Researcher: The target is the putative ATP synthase subunit epsilon from Fokinia, possibly just one domain of it. Target sequence: MRIYISSPHGKIAECTASKVSFASLNGAMEIMDNHENFIAPLVNTNLTVARTDTSDVIAFDVTSGAIKMDNGECLILLELYKTSDSNY
The binder is a nanobody, numbered sequentially along its chain. Starting sequence: QVQLVESGGGSVQAGGSLRLSCAASGYISSIFLVGWFRQAPGKEREGVAALNTDDGKTYYADSVKGRFTVSLDNAKNTVYLQMNSLKPEDTALYYCAAFGAEKDEDGSWNLYTYWGQGTQVTVSA

In silico complex, binder last:
């Protein structure tokens, strides 16, 4: 699935991934290519992105943000965050 | 652009109720999630409640679950936060935020966050 990650300051990343993992306010979630459309807030959660173009996992410690799955495209807006792994 | 205006803040004694409003104007068709956030002095901003504008599903932080209710009036483009059984620890500056997405001419997604200026809620013991 195609991943778009942005902050209020601009685009952070655009990549292809097999999986996005996070905890929503209603529980842990795992998003893959055939996942249904959904929208959730990100609140005080680790968010991980398993890239397909590398073996690396991108990780964020997210204080606030939003995530949307839109027809195979995963849109991640990070309002307040820091990286958990320095692999940029 | 989207503009958000909060109202309904004020002072109340513990156990009281307040209803906050967040009126949205501008290009709101790109908005997919509206949330309420709060920040007390010396603390980080935290998420309180959120509403999915597509299906109306709601989300709450554990600290407010059962006491706060978020709702949307589509006719007025206004999101409400009903706050019941207020506690002194609910004292904070409350913000609404809207999260938007739209494609540019190149087919790439642009993601946006819009914030109101905030409304103060003070709960005295």
């Amino acid at each position: 699935m195609r991943i778009y990650i942005s902050s209020p300051h601009g685009k952070i990343a655009e990549c292809t991934a097999s999986k996005v993992s996070f905890a929503s306010l209603n529980g842990a979630m795992e998003i893959m290519d055939n996942h249904e459309n959904f929208i959730a807030p990100l609140v005080n959660t680790n968010l991980t992105v398993a890239r397909t173009d590398t073996s690396d996992v991108i990780a964020f410690d997210v204080t606030s943000g939003a995530i949307k799955m839109d027809n195979g495209e995963c849109l991640i807006l990070l309002e307040l965050y820091k990286t958990s792994d320095s692999n940029y | 652009q989207v503009q958000l205006v909060e109202s309904g803040g004020g002072s109340v004694q513990a156990g009281g109720s307040l209803r906050l409003s967040c009126a949205a104007s501008g290009y709101i068709s790109s908005i997919f999630l509206v949330g309420w956030f709060r920040q007390a002095p010396g603390k980080e901003r935290e998420g309180v409640a959120a509403l999915n504008t597509d299906d109306g599903k709601t989300y709450y932080a554990d600290s407010v679950k059962g006491r706060f209710t978020v709702s949307l009036d589509n006719a007025k483009n206004t999101v409400y936060l009903q706050m019941n059984s207020l506690k002194p620890e609910d004292t904070a500056l409350y913000y609404c935020a809207a999260f938007g997405a739209e494609k540019d001419e190149d087919g790439s997604w642009n993601l946006y966050t819009y914030w109101g200026q905030g409304t103060q809620v003070t709960v005295s013991a």
Nothing here has been tested at the bench: the structures and the effects on binding are all a model's predictions. First variant, in CDR2: A50W. Keep or toss, binding-wise?

Modeller: Keep; binding is predicted to improve by a large margin, so W50 enters the working design. A50 is a small side chain that meets only the target's P41. W50 still covers P41 and also reaches the target's L25 and V43. The likely reason is size: a broad aromatic ring buries more of this hydrophobic patch than a methyl group can.

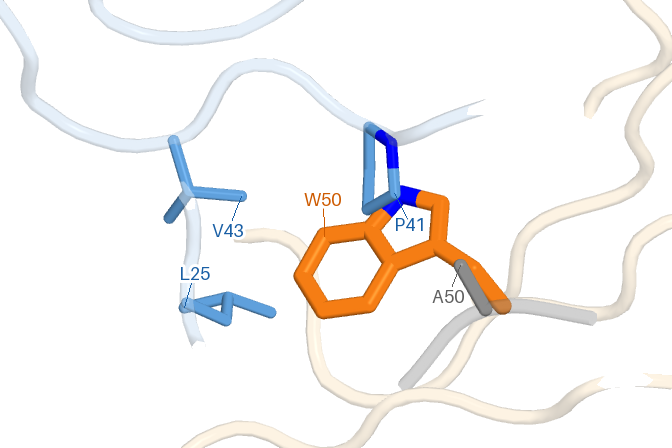
A50W in close-up with target residues L25, P41 and V43 (old side chain gray, new one orange, target blue). Only one of the repeated predictions is pictured each time, with dashes for its possible hydrogen bonds; some don't hold up in repeat predictions, and the text doesn't count them.

Researcher: Stay at that position and try W50I. Would it likely compromise the hold of the binder on the target?

Modeller: Yes, badly, by the model's estimate, so the working design keeps W50. I50 is hydrophobic too, but it meets only the target's P41, and the contacts with L25 and V43 disappear. Being greasy is apparently not enough here; the side chain probably also has to be large enough to span all three target residues.

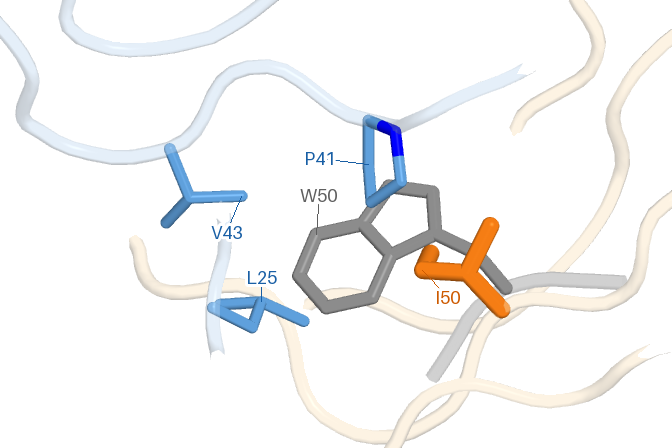
W50I in close-up with target residues L25, P41 and V43.

Researcher: Next, three mutations together: I28T in CDR1, D54E in CDR2 and L111M in CDR3. Categorise the set: affinity-enhancing, affinity-reducing, or affinity-neutral.

Modeller: Affinity-enhancing, by prediction, and clearly so; all three join the working design. Position 28 has no lasting contact with the target before or after. D54 lies against the target's I39; E54 does the same and adds a salt bridge to the target's K68, plausibly because its side chain is longer. L111 sits among the target's S6, L75, I76 and L77, and M111 extends that to Y4 and I5. W109 gives up its packing against the target's E73. The mutations came together, so the gain can't be assigned to any one of them.

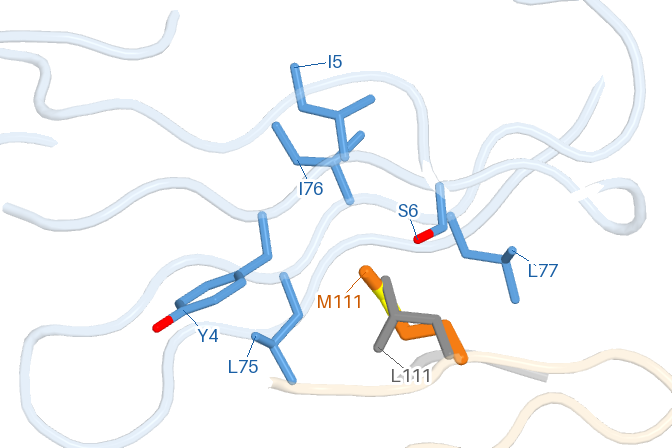
L111M in close-up with target residues Y4, I5, S6, L75, I76 and L77.

Researcher: Now L33S in CDR1 with E54F in CDR2. Does the pair help or hurt?

Modeller: It hurts, and the predicted loss is large. The working design stays as it was. L33 covers the target's I39, P41 and A66, whereas S33 keeps only P41. F54 still lies against the target's I39 but has no charge with which to hold K68. Nearby, F32 loses its contact with K68, W50 loses L25, and Y59 loses its hydrogen bond to the backbone of I39. A small polar residue in a hydrophobic spot and a lost salt bridge are both plausible causes, and this variant doesn't separate them.

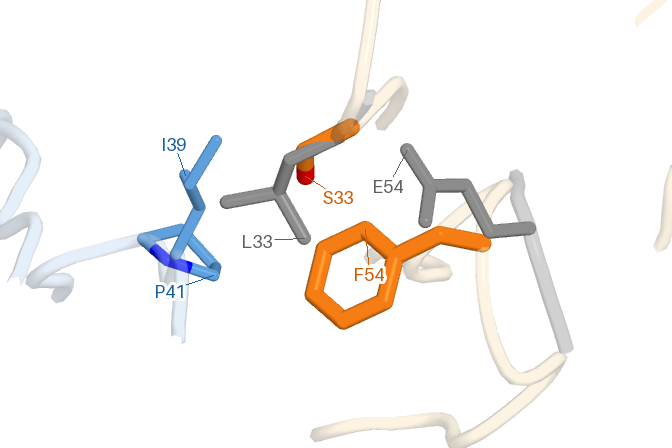
L33S and E54F in close-up with target residues I39 and P41, the old binder laid onto the new pose.

Researcher: K57Y in CDR2 together with G100M in CDR3: keep or toss?

Modeller: Keep; binding is predicted to improve, plainly though not dramatically. Y57 and M100 enter the working design. K57 only grazes the target's N26, while Y57 forms a hydrogen bond with it. G100 has no lasting contact, and M100 makes just a light one with the target's L77. Around them, Y59 now also meets N26, F99 meets G65 and T113 meets E79. The new hydrogen bond is the most visible change, but G100M may contribute as well.

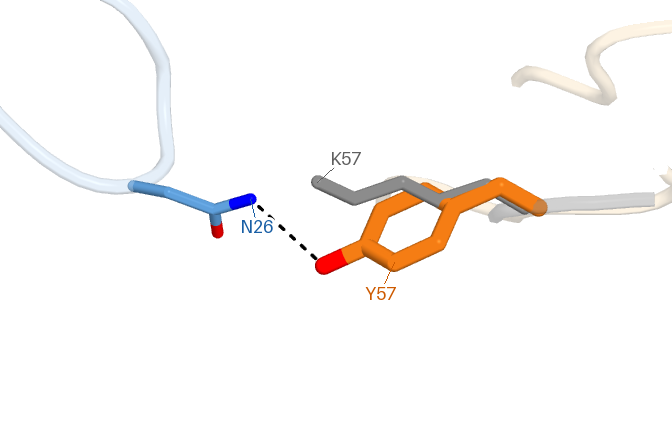
K57Y in close-up with target residue N26.

Researcher: Let's enlarge two side chains, F32W in CDR1 and T113Y in CDR3. Would that likely compromise the hold?

Modeller: Yes, severely, according to the prediction, so F32 and T113 stay. W32 keeps F32's contacts with the target's I39, A66 and K68 and adds I67. Y113 touches the target's P8, L77 and E79, but the hydrogen bond T113 made to E79 is gone. R45 gains a salt bridge to E79, and W109 loses D70. On paper the contacts mostly grow, so they don't explain the loss. One or both of the bulkier rings may simply fit poorly.

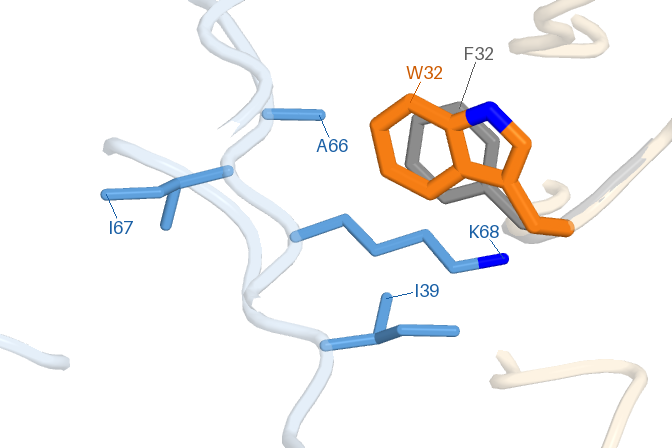
F32W in close-up with target residues I39, A66, I67 and K68.

Researcher: A single mutation in CDR2, then: Y59M. Affinity-enhancing, affinity-reducing, or affinity-neutral?

Modeller: Affinity-neutral, as modelled. With nothing gained, the working design keeps Y59. That tyrosine lies against the target's L25, N26, A40 and P41 and hydrogen-bonds to the backbone of I39. M59 retains only P41, and the neighbouring Y57 loses its hydrogen bond to N26. So much contact lost at so little predicted cost suggests that these interactions contribute less than their number implies.

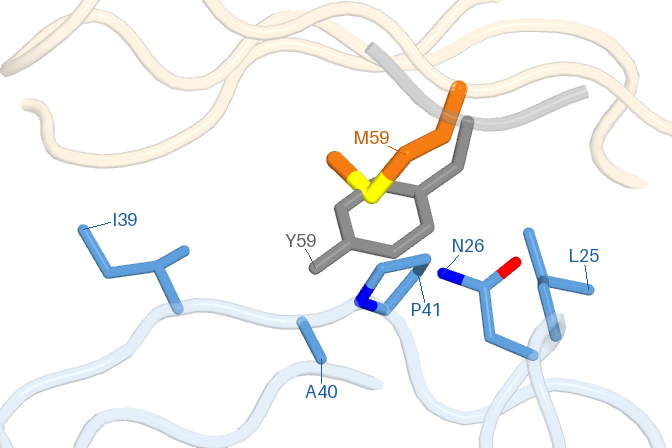
Y59M in close-up with target residues L25, N26, I39, A40 and P41.

Researcher: Same position, different residue, plus a change in CDR3: Y59I with T113H. Help or hurt?

Modeller: Hurt, with a large predicted loss; neither mutation is carried forward. I59 keeps the target's L25 and P41, which is more than M59 managed. H113 still lies against the target's E79 but lacks T113's hydrogen bond to it, and R45 picks up a salt bridge to the same residue. Since Y59M was tolerated, suspicion leans towards T113H, though T113H was never tried alone.

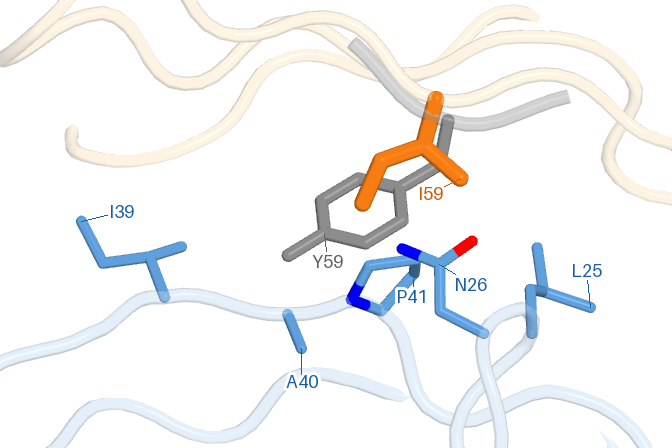
Y59I in close-up with target residues L25, N26, I39, A40 and P41.

Researcher: Tryptophan did well at 50. What about N52W, also in CDR2: keep or toss?

Modeller: Toss; binding is predicted to worsen greatly, and N52 remains. N52 is a modest polar residue resting against the target's I39. W52 covers I39, A40 and P41, so its own contacts increase. Its neighbours pay, though: F32 loses the target's A66 and K68, and L33 loses I39. F37, Y59 and W109 each pick up a contact elsewhere, evidently without making up for it. The likely reading is that the bulky ring crowds the CDR1 residues out of their places.

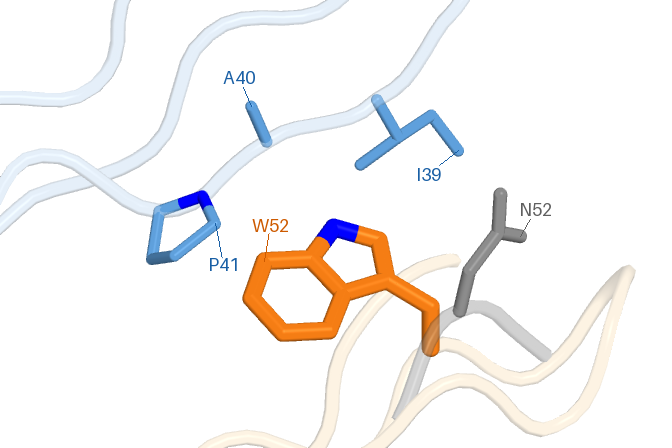
N52W in close-up with target residues I39, A40 and P41.

Researcher: Back to 59 with a more drastic swap, Y59P. Would it likely compromise the hold?

Modeller: Unlikely; the predicted hold stays about the same, and the working design keeps Y59. P59 touches only the target's P41, giving up L25, N26, A40 and the hydrogen bond to the backbone of I39. This matches Y59M: on its own, losing most of the tyrosine's contacts costs little in the model.

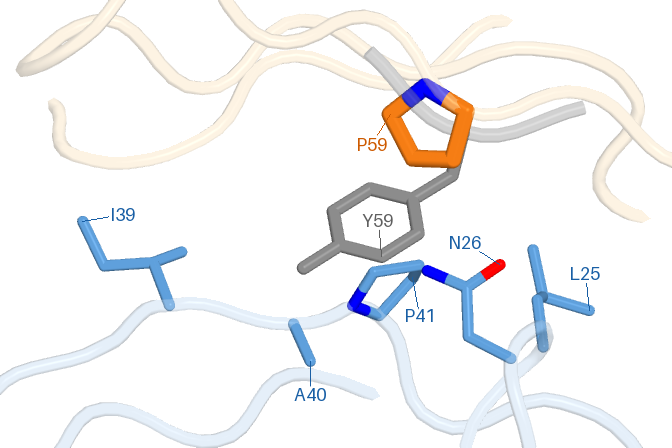
Y59P in close-up with target residues L25, N26, I39, A40 and P41.

Researcher: Now two mutations that restore the starting residues, W50A in CDR2 and M111L in CDR3. How do you categorise them?

Modeller: Affinity-reducing, with a large predicted drop, so W50 and M111 stay. A50 falls back to the target's P41 alone, losing L25 and V43. L111 still meets the target's S6, L75, I76 and L77 but no longer Y4 or I5. W50A is the likelier culprit, because the opposite change gave a large gain by itself, but this pair can't settle how much M111L adds.

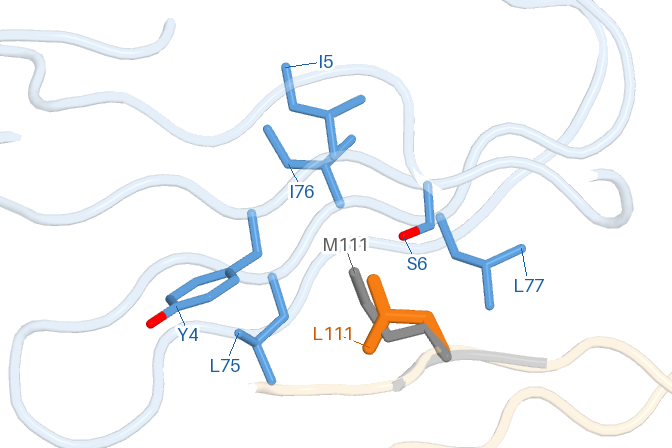
M111L in close-up with target residues Y4, I5, S6, L75, I76 and L77.

Researcher: Three mutations towards polar or charged side chains: F32N in CDR1, Y59D in CDR2 and T113N in CDR3. Help or hurt?

Modeller: They hurt, and the model expects a large loss; none is adopted. N32 only skims the target's I39 and K68, where F32 sat firmly against both and against A66. D59 keeps a hydrogen bond to the target's N26 but no hydrophobic contact. N113 meets L77 instead of E79. The disturbance spreads, with E54 losing its packing on I39 and M111 losing Y4 and I5. Putting polar groups where hydrophobic ones were buried probably contributes, but the three shares can't be separated.

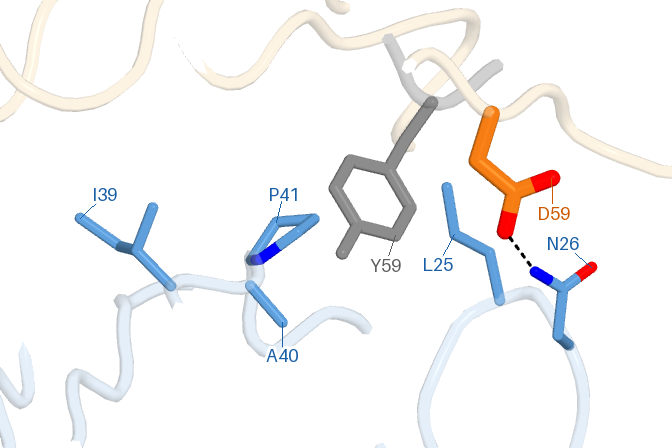
Y59D in close-up with target residues L25, N26, I39, A40 and P41.

Researcher: A gentler change in CDR1, F32Y, combined with N110R in CDR3. Keep or toss?

Modeller: Toss; binding is predicted to worsen, though less drastically than in the last variant. F32 and N110 stay. Y32 meets the same target residues as F32: I39, A66 and K68. N110 lightly touches the target's K11, and R110 has no lasting contact; Y59 also loses N26. These small shifts don't clearly account for the result. Arginine does bring a positive charge close to the positively charged K11, which may be unfavourable.

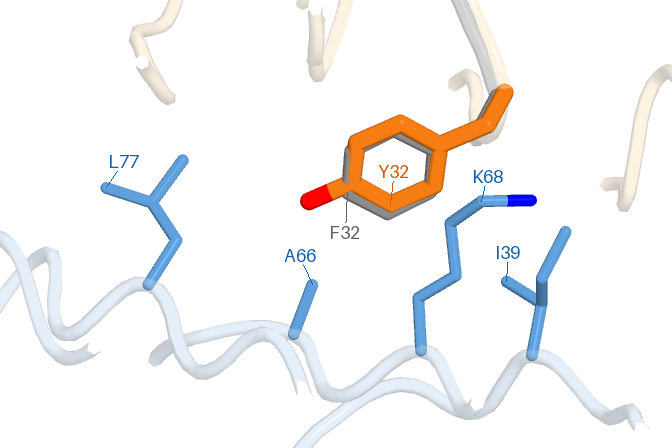
F32Y in close-up with target residues I39, A66, K68 and L77.

Researcher: W50A again, this time with G107I in CDR3. Would the pair likely compromise the hold?

Modeller: Yes, heavily, in the model's view, so W50 and G107 are retained. A50 again meets only the target's P41. G107 brushes the target's Y4, and I107 loses even that. F32 and F37 pick up contacts with L77 and S64, while M111 loses I76. The smaller side chain at 50 probably leaves the hydrophobic patch poorly covered, as before, although G107I could add to the damage.

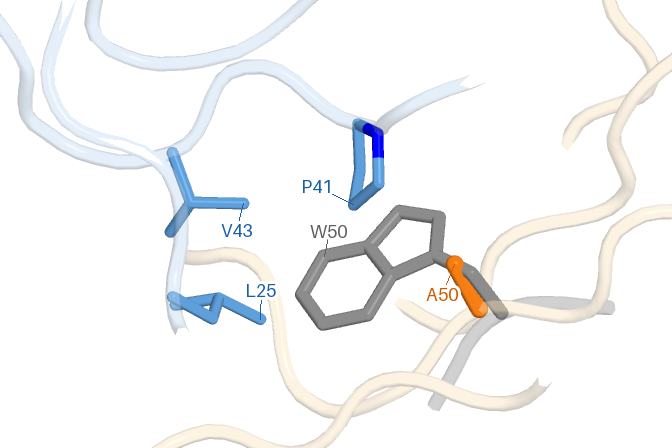
W50A in close-up with target residues L25, P41 and V43.

Researcher: Three mutations within CDR3: M100N, W109H and M111L. Enhancing, reducing, or neutral?

Modeller: Affinity-neutral, as predicted, so the working design doesn't change. N100 keeps the light touch on the target's L77. H109 holds on to Y4, L75 and the hydrogen bond to E73, losing only D70. L111 loses just I5. S108 also gains hydrogen bonds to the target's K11 and E14. Most of the old contacts survive, which fits the result, but a loss from one mutation could be hidden by a gain from another.

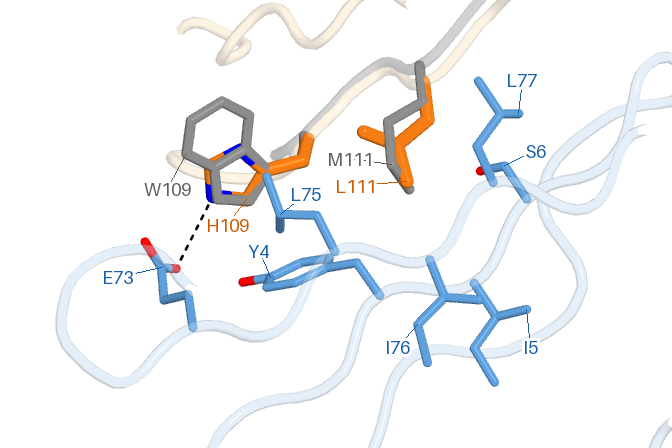
M111L and W109H in close-up with target residues Y4, I5, S6, E73, L75, I76 and L77.

Researcher: Next, F32L in CDR1, Y59F in CDR2 and Y112A in CDR3. Do they help or hurt?

Modeller: They hurt, with a large predicted loss, and all three are dropped. L32 keeps the target's I39 and K68 but loses A66. F59 still covers L25, A40 and P41, without the hydrogen bond to the backbone of I39. A112 grazes L77 just as Y112 did. Position 59 tolerated harsher changes, so the loss of the aromatic ring at 32 is a reasonable suspect, but Y112A can't be excluded.

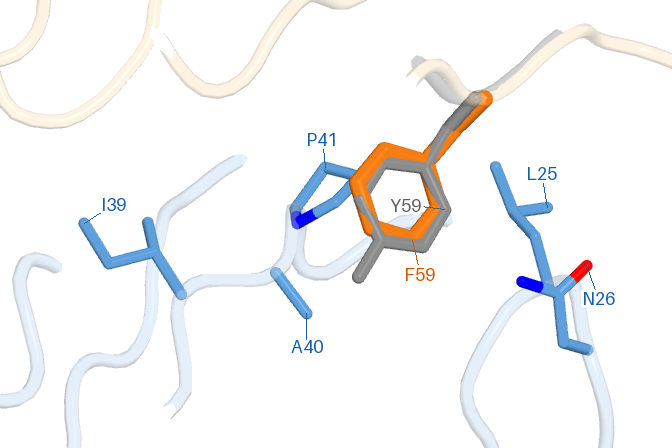
Y59F in close-up with target residues L25, N26, I39, A40 and P41.

Researcher: Y59K in CDR2 with S108G and Y112N in CDR3: keep or toss?

Modeller: Toss; binding is predicted to worsen, by a plain rather than a large margin. The working design stands. K59 meets the target's L25 and P41 but loses N26, A40 and the hydrogen bond to the backbone of I39. G108 trades a light touch on K11 for one on Y4, and N112 still grazes L77. Y57 loses its hydrogen bond to N26, but that also happened with Y59M at no predicted cost. The contacts don't single out a cause.

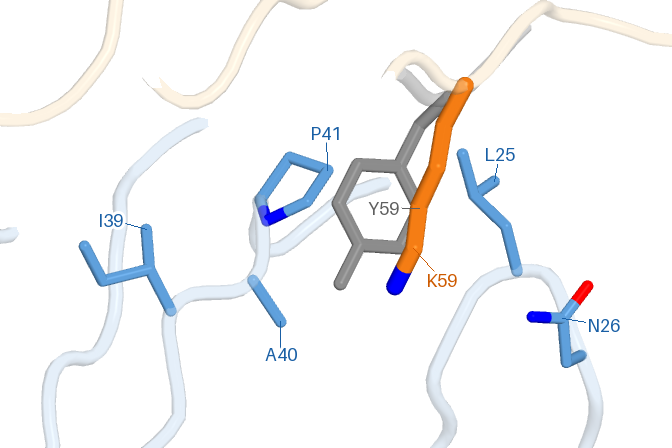
Y59K in close-up with target residues L25, N26, I39, A40 and P41.

Researcher: N110L in CDR3, by itself. Would it likely compromise the hold?

Modeller: Unlikely; the hold is predicted to stay about the same, and N110 is kept. L110 loses the faint contact with the target's K11, and Y59 loses N26. Neither seems to matter much, probably because the side chain at 110 does little at the interface to begin with.

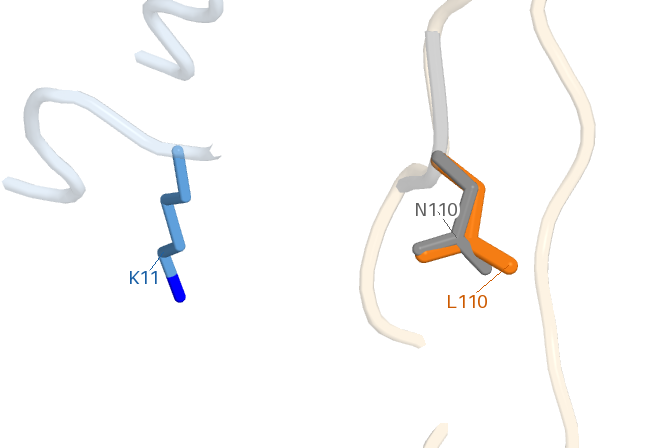
N110L in close-up with target residue K11.

Researcher: And W50E in CDR2 with S108V in CDR3. Help or hurt?

Modeller: Hurt; the predicted loss is large, and W50 and S108 stay. E50 meets only the target's P41, giving up L25 and V43. V108 touches K11 as lightly as S108 did, and F99 loses G65. An acidic group facing a hydrophobic patch is the probable problem, though S108V was not tested separately.

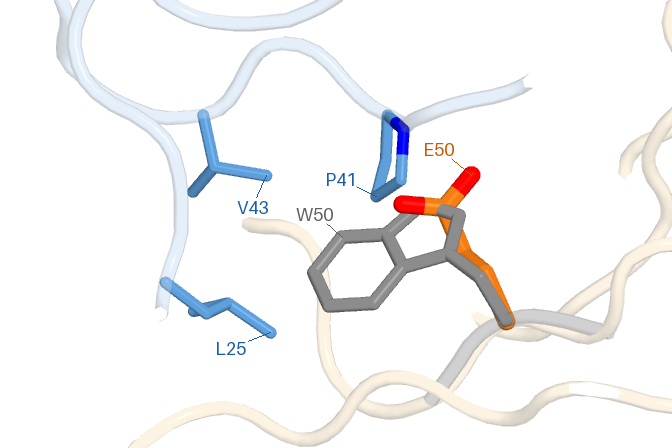
W50E in close-up with target residues L25, P41 and V43.

Researcher: So which design does the model prefer overall?

Modeller: The working design as it stood after K57Y and G100M. It carries A50W, I28T, D54E, L111M, K57Y and G100M, and its binding is predicted to be far better than the start's. Final sequence: QVQLVESGGGSVQAGGSLRLSCAASGYTSSIFLVGWFRQAPGKEREGVAWLNTEDGYTYYADSVKGRFTVSLDNAKNTVYLQMNSLKPEDTALYYCAAFMAEKDEDGSWNMYTYWGQGTQVTVSA

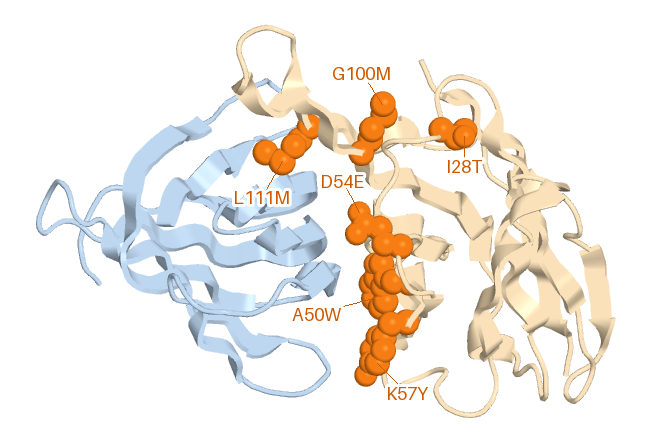
The whole final complex, target pale blue and binder pale orange, with the side chains that differ from the start as orange spheres.

Researcher: What, then, does this target want from a binder?

Modeller: Above all, the predictions favor a large aromatic side chain at 50, over the target's L25, P41 and V43. Tryptophan beat alanine and isoleucine in single swaps, and glutamate fared badly in a pair.

Beside it, they favor phenylalanine at 32 and leucine at 33, against I39 and its neighbours. Every change at those positions lost, but always in company, so that advice is tentative. At 52 the clearer message is to avoid bulk: asparagine fits, while tryptophan displaces its neighbours.

At the charged and polar edges, glutamate at 54 can pair with K68, and tyrosine at 57 can hydrogen-bond to N26. Both arrived in improving sets, so their separate value is unproven. T113 bonds to E79, and all three replacements sat in losing combinations, so leaving it alone is the cautious choice.

In CDR3, a long hydrophobic side chain at 111 suits the strand residues around L75 and L77; methionine reaches further, but leucine may serve. At 109, tryptophan or possibly histidine can keep the hydrogen bond to E73.

Position 59 is more forgiving, accepting methionine or proline, and 110 accepts leucine. The broader lesson is that adding contacts isn't enough: the model penalises a bulky residue that gains its own contacts while its neighbours lose theirs.